Scientist: What is the target, and where does the binder sit on it?

Colleague: It is a GNAT family acetyltransferase from Actinomadura. The site is mainly one helix and the loop leading into it. Nothing here is measured: both the structures and the effects on binding are computed predictions.

Scientist: The target sequence is MLLRMATPADLGALLDIYDSTLRWLAERGSDQWQEPRLEPELMKAAILASIHHRQTWCAVDERGRPAGLVTIKPHTPPGLWRPEEEAEPHRYIYLSLVSRENAGTGLGADLVDWAATRAAKAGAHWIRGDAWTGNKPLQDYYLRQGWELVRIVHRPDQPSGVLLQRRAEPRETPRLVEVAGT

The starting design, a 73-residue minibinder, is DDDDDDAKQIKKTINFLIYYLKDEPDLIEAYQILKYVLDDYDFDDPEDLDTAKTILKFIIIAVIKYKKKKKKK

The two are predicted to dock like this:
């Protein structure tokens, strides 16, 4: 698959990936992103803002349609991480999604490894993220991939409170061919 | 012209929502998004203005839906 910076023209396709992930989670009885105070429109606003800020990359199929996305920012989410952790050189994965058609193909792991490689090239020590507290399979997935559990934040206002990090080290992602800017 | 009036109206609406949202901890992410849009976007740039309008529309819908759910509780 080709990997490129997402543009505003990609918004509809990326929102479809998010919407279908929401439906899939709900069908499986997950509470992820179903929390009553979290509205899908807020996530859509966040995705659009991240595309506009050139912080979102997408993997595209042979037809040029988005198959997955990753959003990487140079700062931790407010209120989750300690100031001394924020001061360490890092990059943060705010969102990583794969379309339902590409689930289980390894594309999700490739996007995360690509993000870690990009973070390492930027001089980061850590690649960080958080996982939904109620999503044990996702937590186990990251732990099996060598991520370290930093801590779990147990607060009602922090539903994605499993804090994770891994050394920002280059890894080969031969199935992703990065394309210079669009 | 019409684009200049739109920019003024969008900024006014964002400022109103920021003032309202600053004391709503459940909607802190909406506040942060709007604050960044207000501080960093060039409202004279048509692409920035259009993006700001779309973000604002999503956030207004999210706030309305949140308020309806909270009122039912």
């Amino acid at each position: 698959m080709l990997l490129r910076m997402a543009t505003p023209a990609d918004l509809g396709a990326l929102l479809d990936i998010y919407d279908s992930t929401l439906r899939w989670l709900a069908e499986r009885g997950s509470d992820q992103w179903q929390e009553p105070r979290l509205e899908p429109e807020l996530m859509k606003a966040a995705i659009l803002a991240s595309i506009h800020h050139r912080q979102t990359w997408c993997a595209v199929d042979e037809r040029g349609r988005p198959a997955g996305l990753v959003t990487i920012k140079p700062h931790t989410p407010p209120g989750l991480w300690r100031p001394e952790e924020e001061a360490e050189p890092h990059r943060y994965i705010y969102l990583s999604l794969v379309s339902r058609e590409n689930a289980g193909t390894g594309l999700g792991a490739d996007l995360v490894d690509w993000a870690a490689t990009r973070a390492a090239k930027a001089g980061a020590h850590w690649i960080r993220g958080d996982a939904w507290t109620g999503n044990k399979p996702l937590q186990d997935y990251y732990l099996r991939q060598g991520w370290e559990l930093v801590r779990i934040v147990h607060r009602p206002d922090q539903p994605s409170g499993v804090l994770l990090q891994r050394r920002a080290e280059p890894r080969e992602t031969p199935r992703l061919v990065e394309v210079a800017g669009t | 012209d019409d684009d200049d009036d739109d920019a003024k109206q969008i900024k006014k609406t964002i400022n109103f929502l920021i003032y309202y949202l600053k004391d709503e901890p459940d909607l802190i992410e909406a506040y942060q998004i709007l604050k960044y849009v207000l501080d960093d976007y060039d409202f004279d740039d048509p692409e920035d203005l259009d993006t700001a309008k779309t973000i604002l529309k999503f956030i207004i819908i999210a706030v309305i839906k949140y308020k309806k759910k909270k009122k039912k509780k």

How do they meet?

Colleague: The binder's third helix lies along the target helix, with Ile55 and Phe58 against a stretch that includes target Ala45, Leu48 and Ala49. At one end, binder Tyr36, Tyr41 and Asp48 meet target His52 and His53. At the other, binder Asp26, Lys65 and Lys69 pair with target Arg37, Glu41 and Glu39, respectively. Every replacement is in the binder, and each mutant is compared with the parent sequence, meaning the best design so far.

Scientist: Where does the mutant with tyrosine in place of Lys65 land relative to the parent sequence?

Colleague: Below it, in the prediction. Lys65, on the third helix, packs against target Glu39 and Glu41 and forms a salt bridge with the latter. Tyrosine keeps no stable contact, and the bridges from binder Asp26 and Lys69 also go. This acidic patch seems to favor a positive charge.

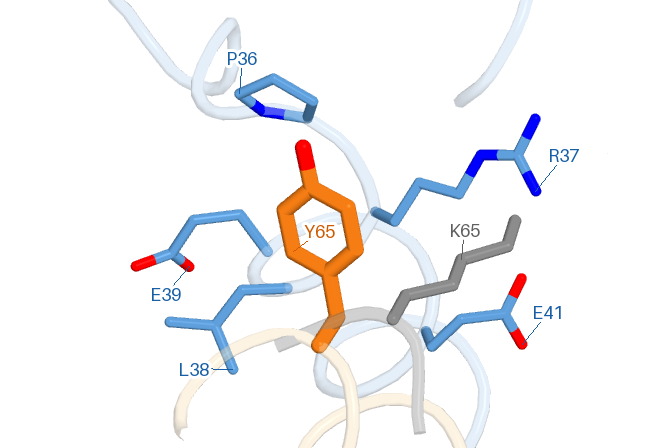
Tyrosine in place of Lys65 near target Glu39 and Glu41, with the old side chain gray, the new one orange and target residues blue. Dashes in these pictures mark polar contacts in a single prediction; the text goes by what most predictions agree on, which may be fewer bonds.

Scientist: Should we avoid combining valine in place of Asp26, aspartate in place of Glu29, valine in place of Ile55 and alanine in place of Lys69?

Colleague: Yes, predicted binding drops sharply. Binder positions 26 and 69 lose their salt bridges, and Val55 keeps target Leu48 but no longer reaches Ala49. Position 29 only grazes target Leu42 either way. Charge pairing and packing suffer together, so this mutant cannot separate them.

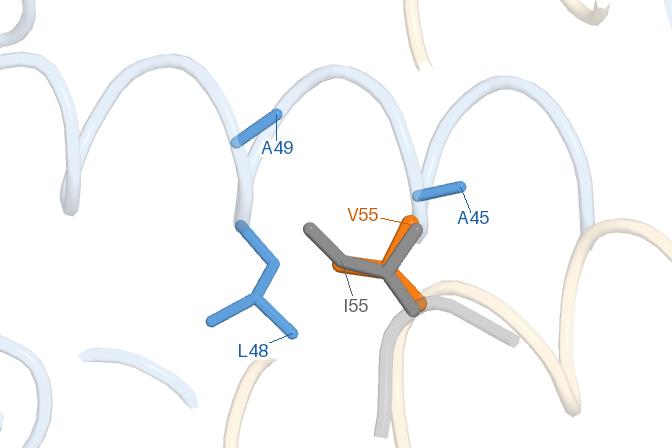
Valine in place of Ile55 beside target Ala45, Leu48 and Ala49.

Scientist: What is the expected effect of valine in place of Ile33, phenylalanine in place of Ile55, tyrosine in place of Phe58 and phenylalanine in place of Lys69?

Colleague: They are expected to diminish binding greatly, and no reliable pose emerges. In the parent, Ile33 on the second helix covers target Ala45 and Ala46, next to binder Ile55 and Phe58. Larger side chains may crowd that surface, and the charge at 69 is gone too, but the cause is unresolved.

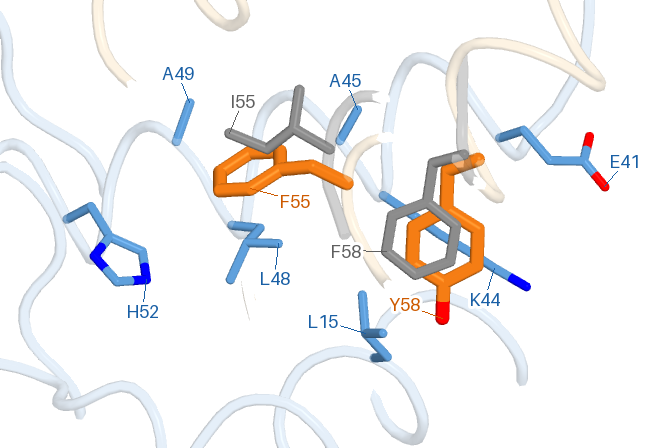
Tyrosine in place of Phe58 and phenylalanine in place of Ile55 near target Lys44, Ala45, Leu48 and Ala49.

Scientist: Is a mutant with valine in place of Ile33, asparagine in place of Glu47, isoleucine in place of Phe58 and tryptophan in place of Tyr66 worse at binding than the parent sequence?

Colleague: Yes, it is predicted to be far worse, and its placement is uncertain. Binder Glu47 and Tyr66 hardly meet the target, whereas Ile33 and Phe58 both rest on target Ala45. Trimming those two could loosen the central packing, though neither change is isolated.

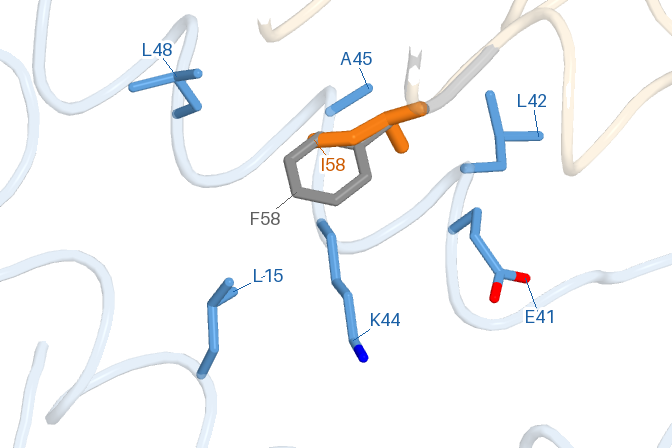
Isoleucine in place of Phe58, overlaid on the parent's pose, near target Glu41, Lys44 and Ala45.

Scientist: Which direction does binding move with glutamate in place of Phe58?

Colleague: It stays about flat in the prediction. The ring packs against target Glu41, Lys44 and Ala45. Glutamate gives up Ala45 but forms a salt bridge with Lys44, which may offset the loss. Binder Ile33 also leaves Ala45, and Asp26 loses its bridge. Evidently an aromatic ring is not essential at 58.

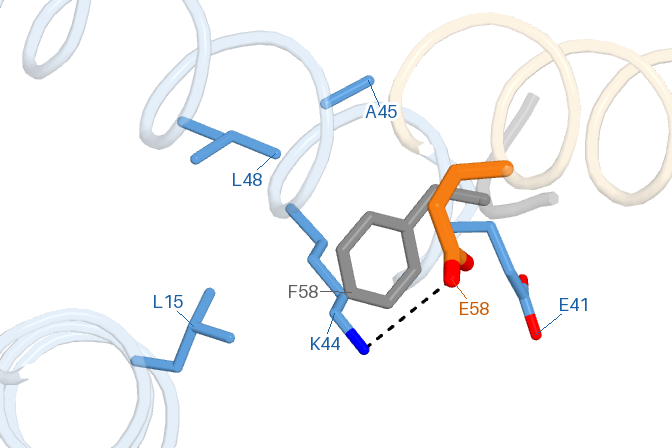
Glutamate in place of Phe58 beside target Glu41, Lys44 and Ala45.

Scientist: Where does valine in place of Ile55 land on its own?

Colleague: Far below the parent sequence in predicted binding. Valine, one methyl group smaller, holds target Leu48 but loses Ala49. Binder Asp26 loses its bridge, and new contacts, including one between binder Lys65 and target Glu35, do not compensate. Isoleucine's reach probably matters because an alanine offers so little side chain to meet. This replacement could account for much of the earlier combination's decline.

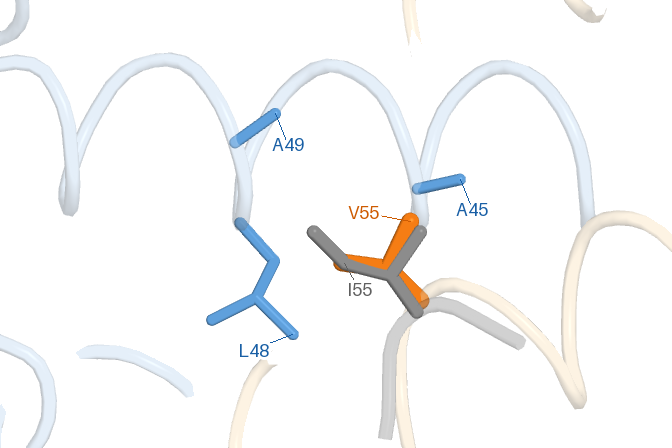
Valine in place of Ile55 facing target Ala45, Leu48 and Ala49.

Scientist: Should histidine in place of Phe58 be avoided?

Colleague: Yes, modelled binding falls steeply. Histidine keeps the same neighbors and adds a hydrogen bond to target Glu41, but binder Lys65 loses its bridge to that glutamate and binder Ala62 leaves target Glu39. The new bond may displace a more useful pairing. Polarity alone cannot explain it, since glutamate is tolerated here.

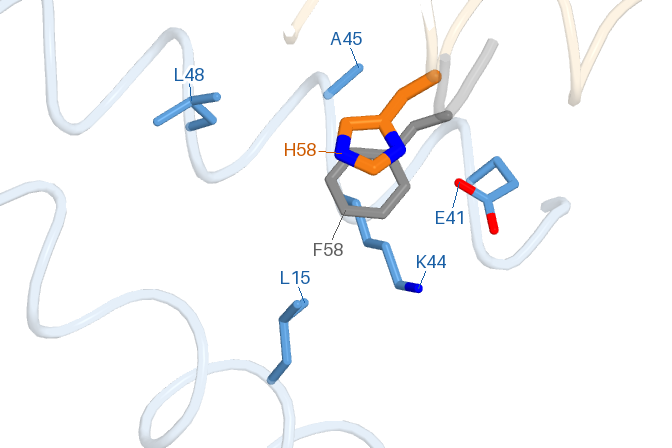
Histidine in place of Phe58 beside target Glu41, Lys44 and Ala45.

Scientist: Briefly, what should I expect from glutamate in place of Asp48?

Colleague: Weaker predicted binding. Asp48, on the third helix, hydrogen bonds to target His52, while glutamate only brushes it. Binder Asp26, Gln32 and Ile33 also lose contacts. The charge is unchanged, so the longer side chain probably misplaces the carboxylate.

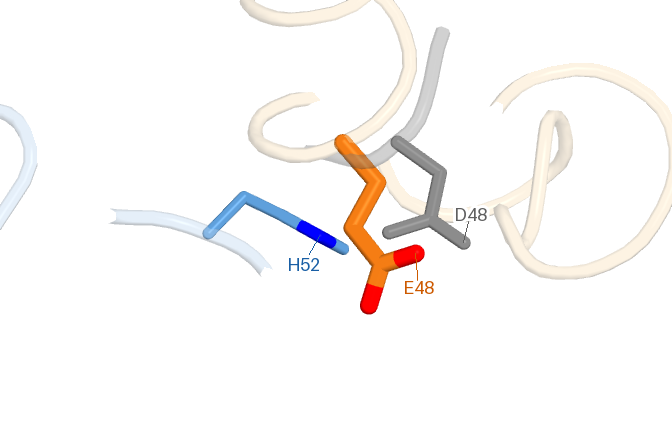
Glutamate in place of Asp48 beside target His52.

Scientist: Does the mutant with arginine in place of Glu29, histidine in place of Tyr36, alanine in place of Thr51 and leucine in place of Phe58 bind worse than the parent sequence?

Colleague: Yes, it is predicted to be worse. Binder His36 scarcely reaches target His53, where tyrosine packs, and Ala51 keeps target His52 but loses Leu48. Leu58 retains the ring's partners and Arg29 stays marginal. Thinner packing at 36 and 51 is a plausible cause, though not an isolated one.

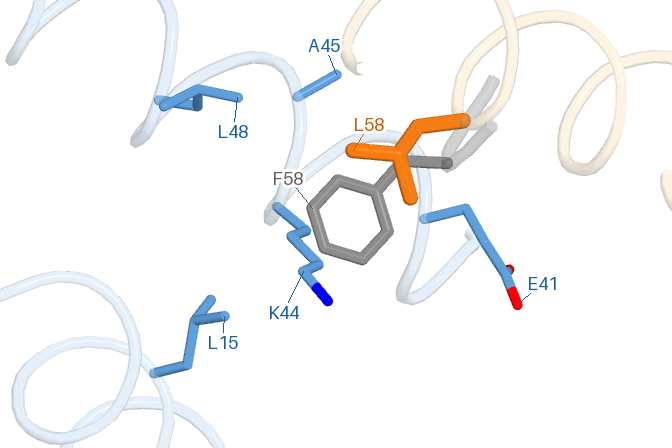
Leucine in place of Phe58 near target Glu41, Lys44 and Ala45.

Scientist: Which way does binding move with phenylalanine in place of Tyr41?

Colleague: Upward, by the prediction, so this becomes the parent sequence. Without its hydroxyl, this loop residue stays on target His52 but loses its packing and hydrogen bond with His53. Binder Tyr36 now hydrogen bonds to His52 and the His53 backbone, so removing the hydroxyl may let a neighbor settle better. The gain comes despite binder Asp26 losing its bridge and Thr51 leaving His52.

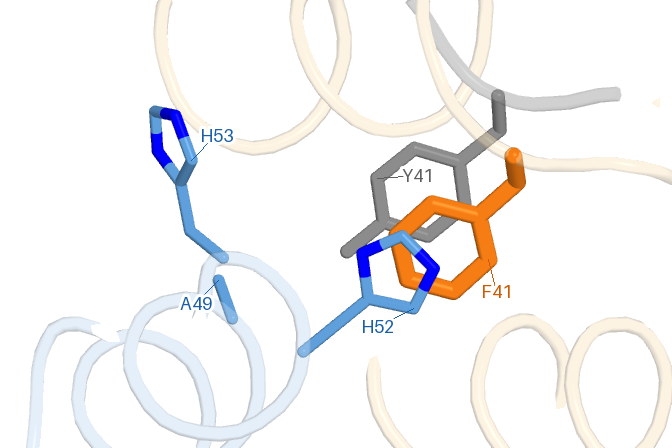
Phenylalanine in place of Tyr41 near target Ala49, His52 and His53.

Scientist: Relative to that parent, where do glutamine in place of Tyr36, histidine in place of Phe41, tyrosine in place of Thr51 and leucine in place of Ala62 land together?

Colleague: Below it in predicted binding. Binder Gln36 and His41 hydrogen bond to target His53 and His52, respectively, and Tyr51 spreads onto target Ala49 and His52. But binder Asp48 loses its hydrogen bond, Ile55 leaves Ala49, and Phe58 and Leu62 both lose target Glu41. The added bulk may push established contacts aside.

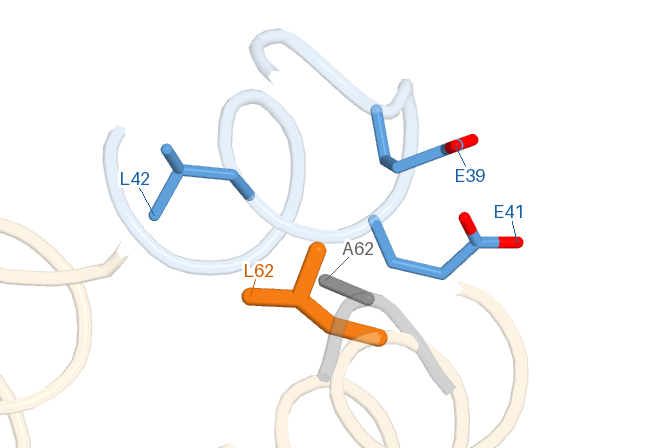
Leucine in place of Ala62 beside target Glu39, Glu41 and Leu42.

Scientist: Should we avoid aspartate in place of Glu29, arginine in place of Phe41, asparagine in place of Thr54 and aspartate in place of Ile55?

Colleague: Yes, expected binding drops heavily, with no dependable pose. In the parent, Thr54 and Ile55 cover target Leu48, and Phe41 rests on target His52. Burying a charge against leucine is costly, which makes Asp55 a suspect, but the replacements are not separated.

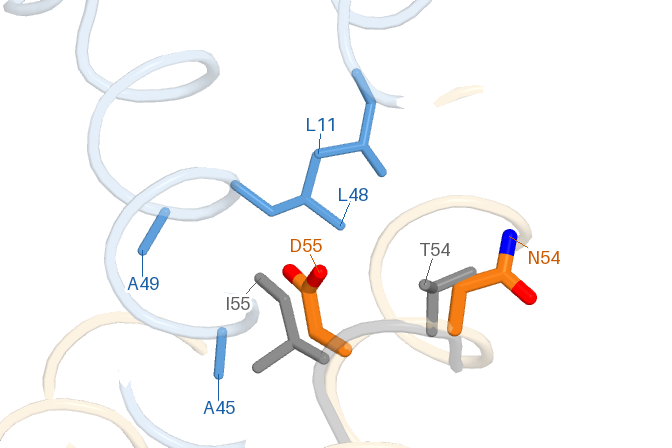
Aspartate in place of Ile55 and asparagine in place of Thr54, overlaid on the parent's pose, near target Ala45, Leu48 and Ala49.

Scientist: What is the expected effect of valine in place of Ile28, phenylalanine in place of Tyr36, leucine in place of Asp40 and glutamine in place of Glu47?

Colleague: They are expected to diminish binding substantially. Binder Phe36 packs against target Ala49 and His53 but lacks tyrosine's hydrogen bonds. The other positions make little or no target contact before or after. The lost bonds may matter in this parent, though effects on the binder's own fold could contribute.

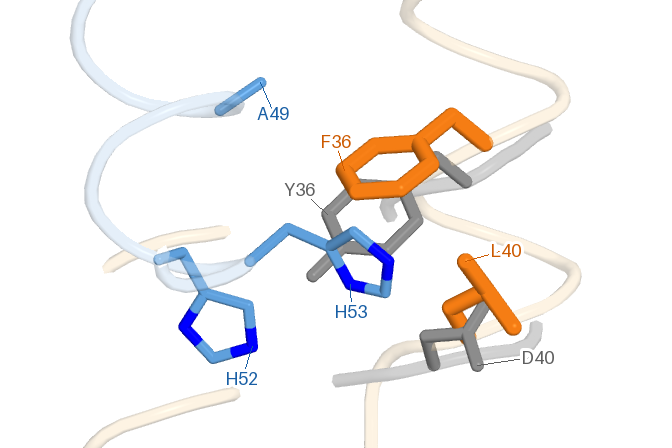
Phenylalanine in place of Tyr36 and leucine in place of Asp40 near target Ala49, His52 and His53.

Scientist: Is the mutant with methionine in place of Glu29, glycine in place of Ala30, glutamate in place of Val37 and methionine in place of Phe58 a worse binder than the parent sequence?

Colleague: No, it is predicted to be better, and it becomes the parent. On the second helix, Met29 packs against target Leu38 and Leu42, which suits a nonpolar chain, while Gly30 stays marginal. Val37 has no lasting contact, but binder Glu37 packs on target Ala49, hydrogen bonds to His53 and bridges to Lys73. Flexible Met58 keeps the ring's partners and adds target Leu48. Binder Tyr36 trades its hydrogen bonds for packing on target Pro78, so those bonds are dispensable here. The credit belongs to the set.

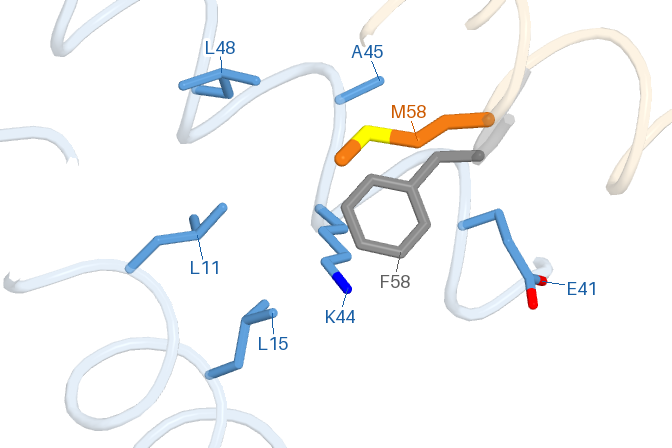
Methionine in place of Phe58 near target Glu41, Lys44, Ala45 and Leu48.

Scientist: Which direction does binding take with arginine in place of Glu37, lysine in place of Asp40, lysine in place of Glu47 and phenylalanine in place of Lys69?

Colleague: Steeply downward in the prediction, with no trustworthy pose. Binder Asp40 and Glu47 are peripheral, but the parent's Glu37 pairs with target Lys73 and its Lys69 with target Glu39. Both pairings become impossible, and arginine might be repelled by Lys73, although the causes remain entangled.

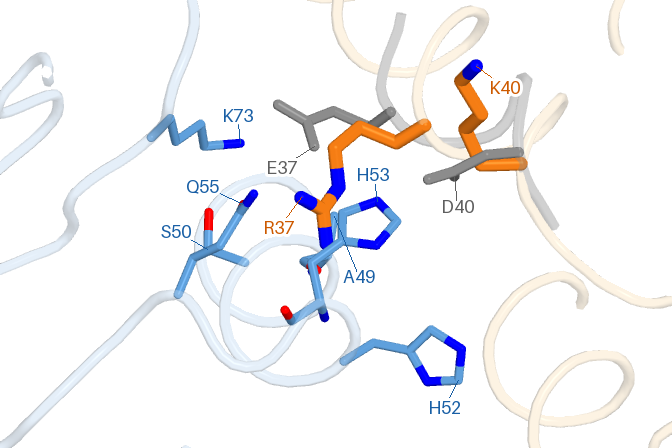
Arginine in place of Glu37 and lysine in place of Asp40, overlaid on the parent's pose, near target His52, His53 and Lys73.

Scientist: Where does the mutant with glutamine in place of Asp40, glutamate in place of Met58, asparagine in place of Ile61 and tyrosine in place of Lys69 land?

Colleague: Below the parent sequence in modelled binding. Binder Glu58 bridges to target Lys44 but gives up Ala45 and Leu48. Binder Asn61 loosens from target Glu41, and Tyr69 loses the bridge to Glu39. Gln40 gains packing on target His53, evidently not enough. Glutamate at 58 is neutral in the starting design, so it cannot simply take the blame.

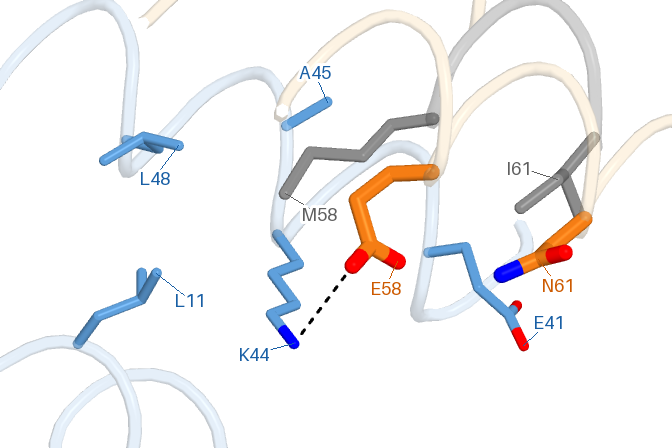
Glutamate in place of Met58 and asparagine in place of Ile61 near target Glu41, Lys44, Ala45 and Leu48.

Scientist: Which design comes out best overall?

Colleague: The one carrying Met29, Gly30, Glu37, Phe41 and Met58. It is predicted to bind better than the start, with a confidently modelled interface. Its sequence is DDDDDDAKQIKKTINFLIYYLKDEPDLIMGYQILKYELDDFDFDDPEDLDTAKTILKMIIIAVIKYKKKKKKK

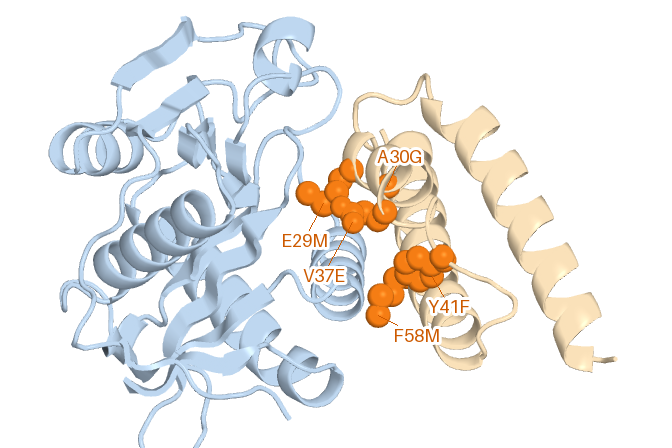
The final complex, with the target pale blue, the binder pale orange and side chains that differ from the start as orange spheres.

Scientist: So what does this target want from a binder?

Colleague: The predictions favor close nonpolar packing over target Ala45, Leu48 and Ala49, with isoleucine at binder 55, supported by Ile33 and Met58. Around target His52 and His53, they favor a short acid at binder 48 and phenylalanine over tyrosine at 41. Binder lysines at 65 and 69 suit the target's glutamates. Binder Glu37 facing target Lys73 and Met29 against the target's leucines look useful, though, like Met58, they are supported only as a group.

The predictions argue against shortening Ile55, lengthening Asp48, or putting histidine at 58 or tyrosine at 65. A new hydrogen bond or a bulkier side chain appears worthwhile only if the neighboring packing and charge pairs hold up.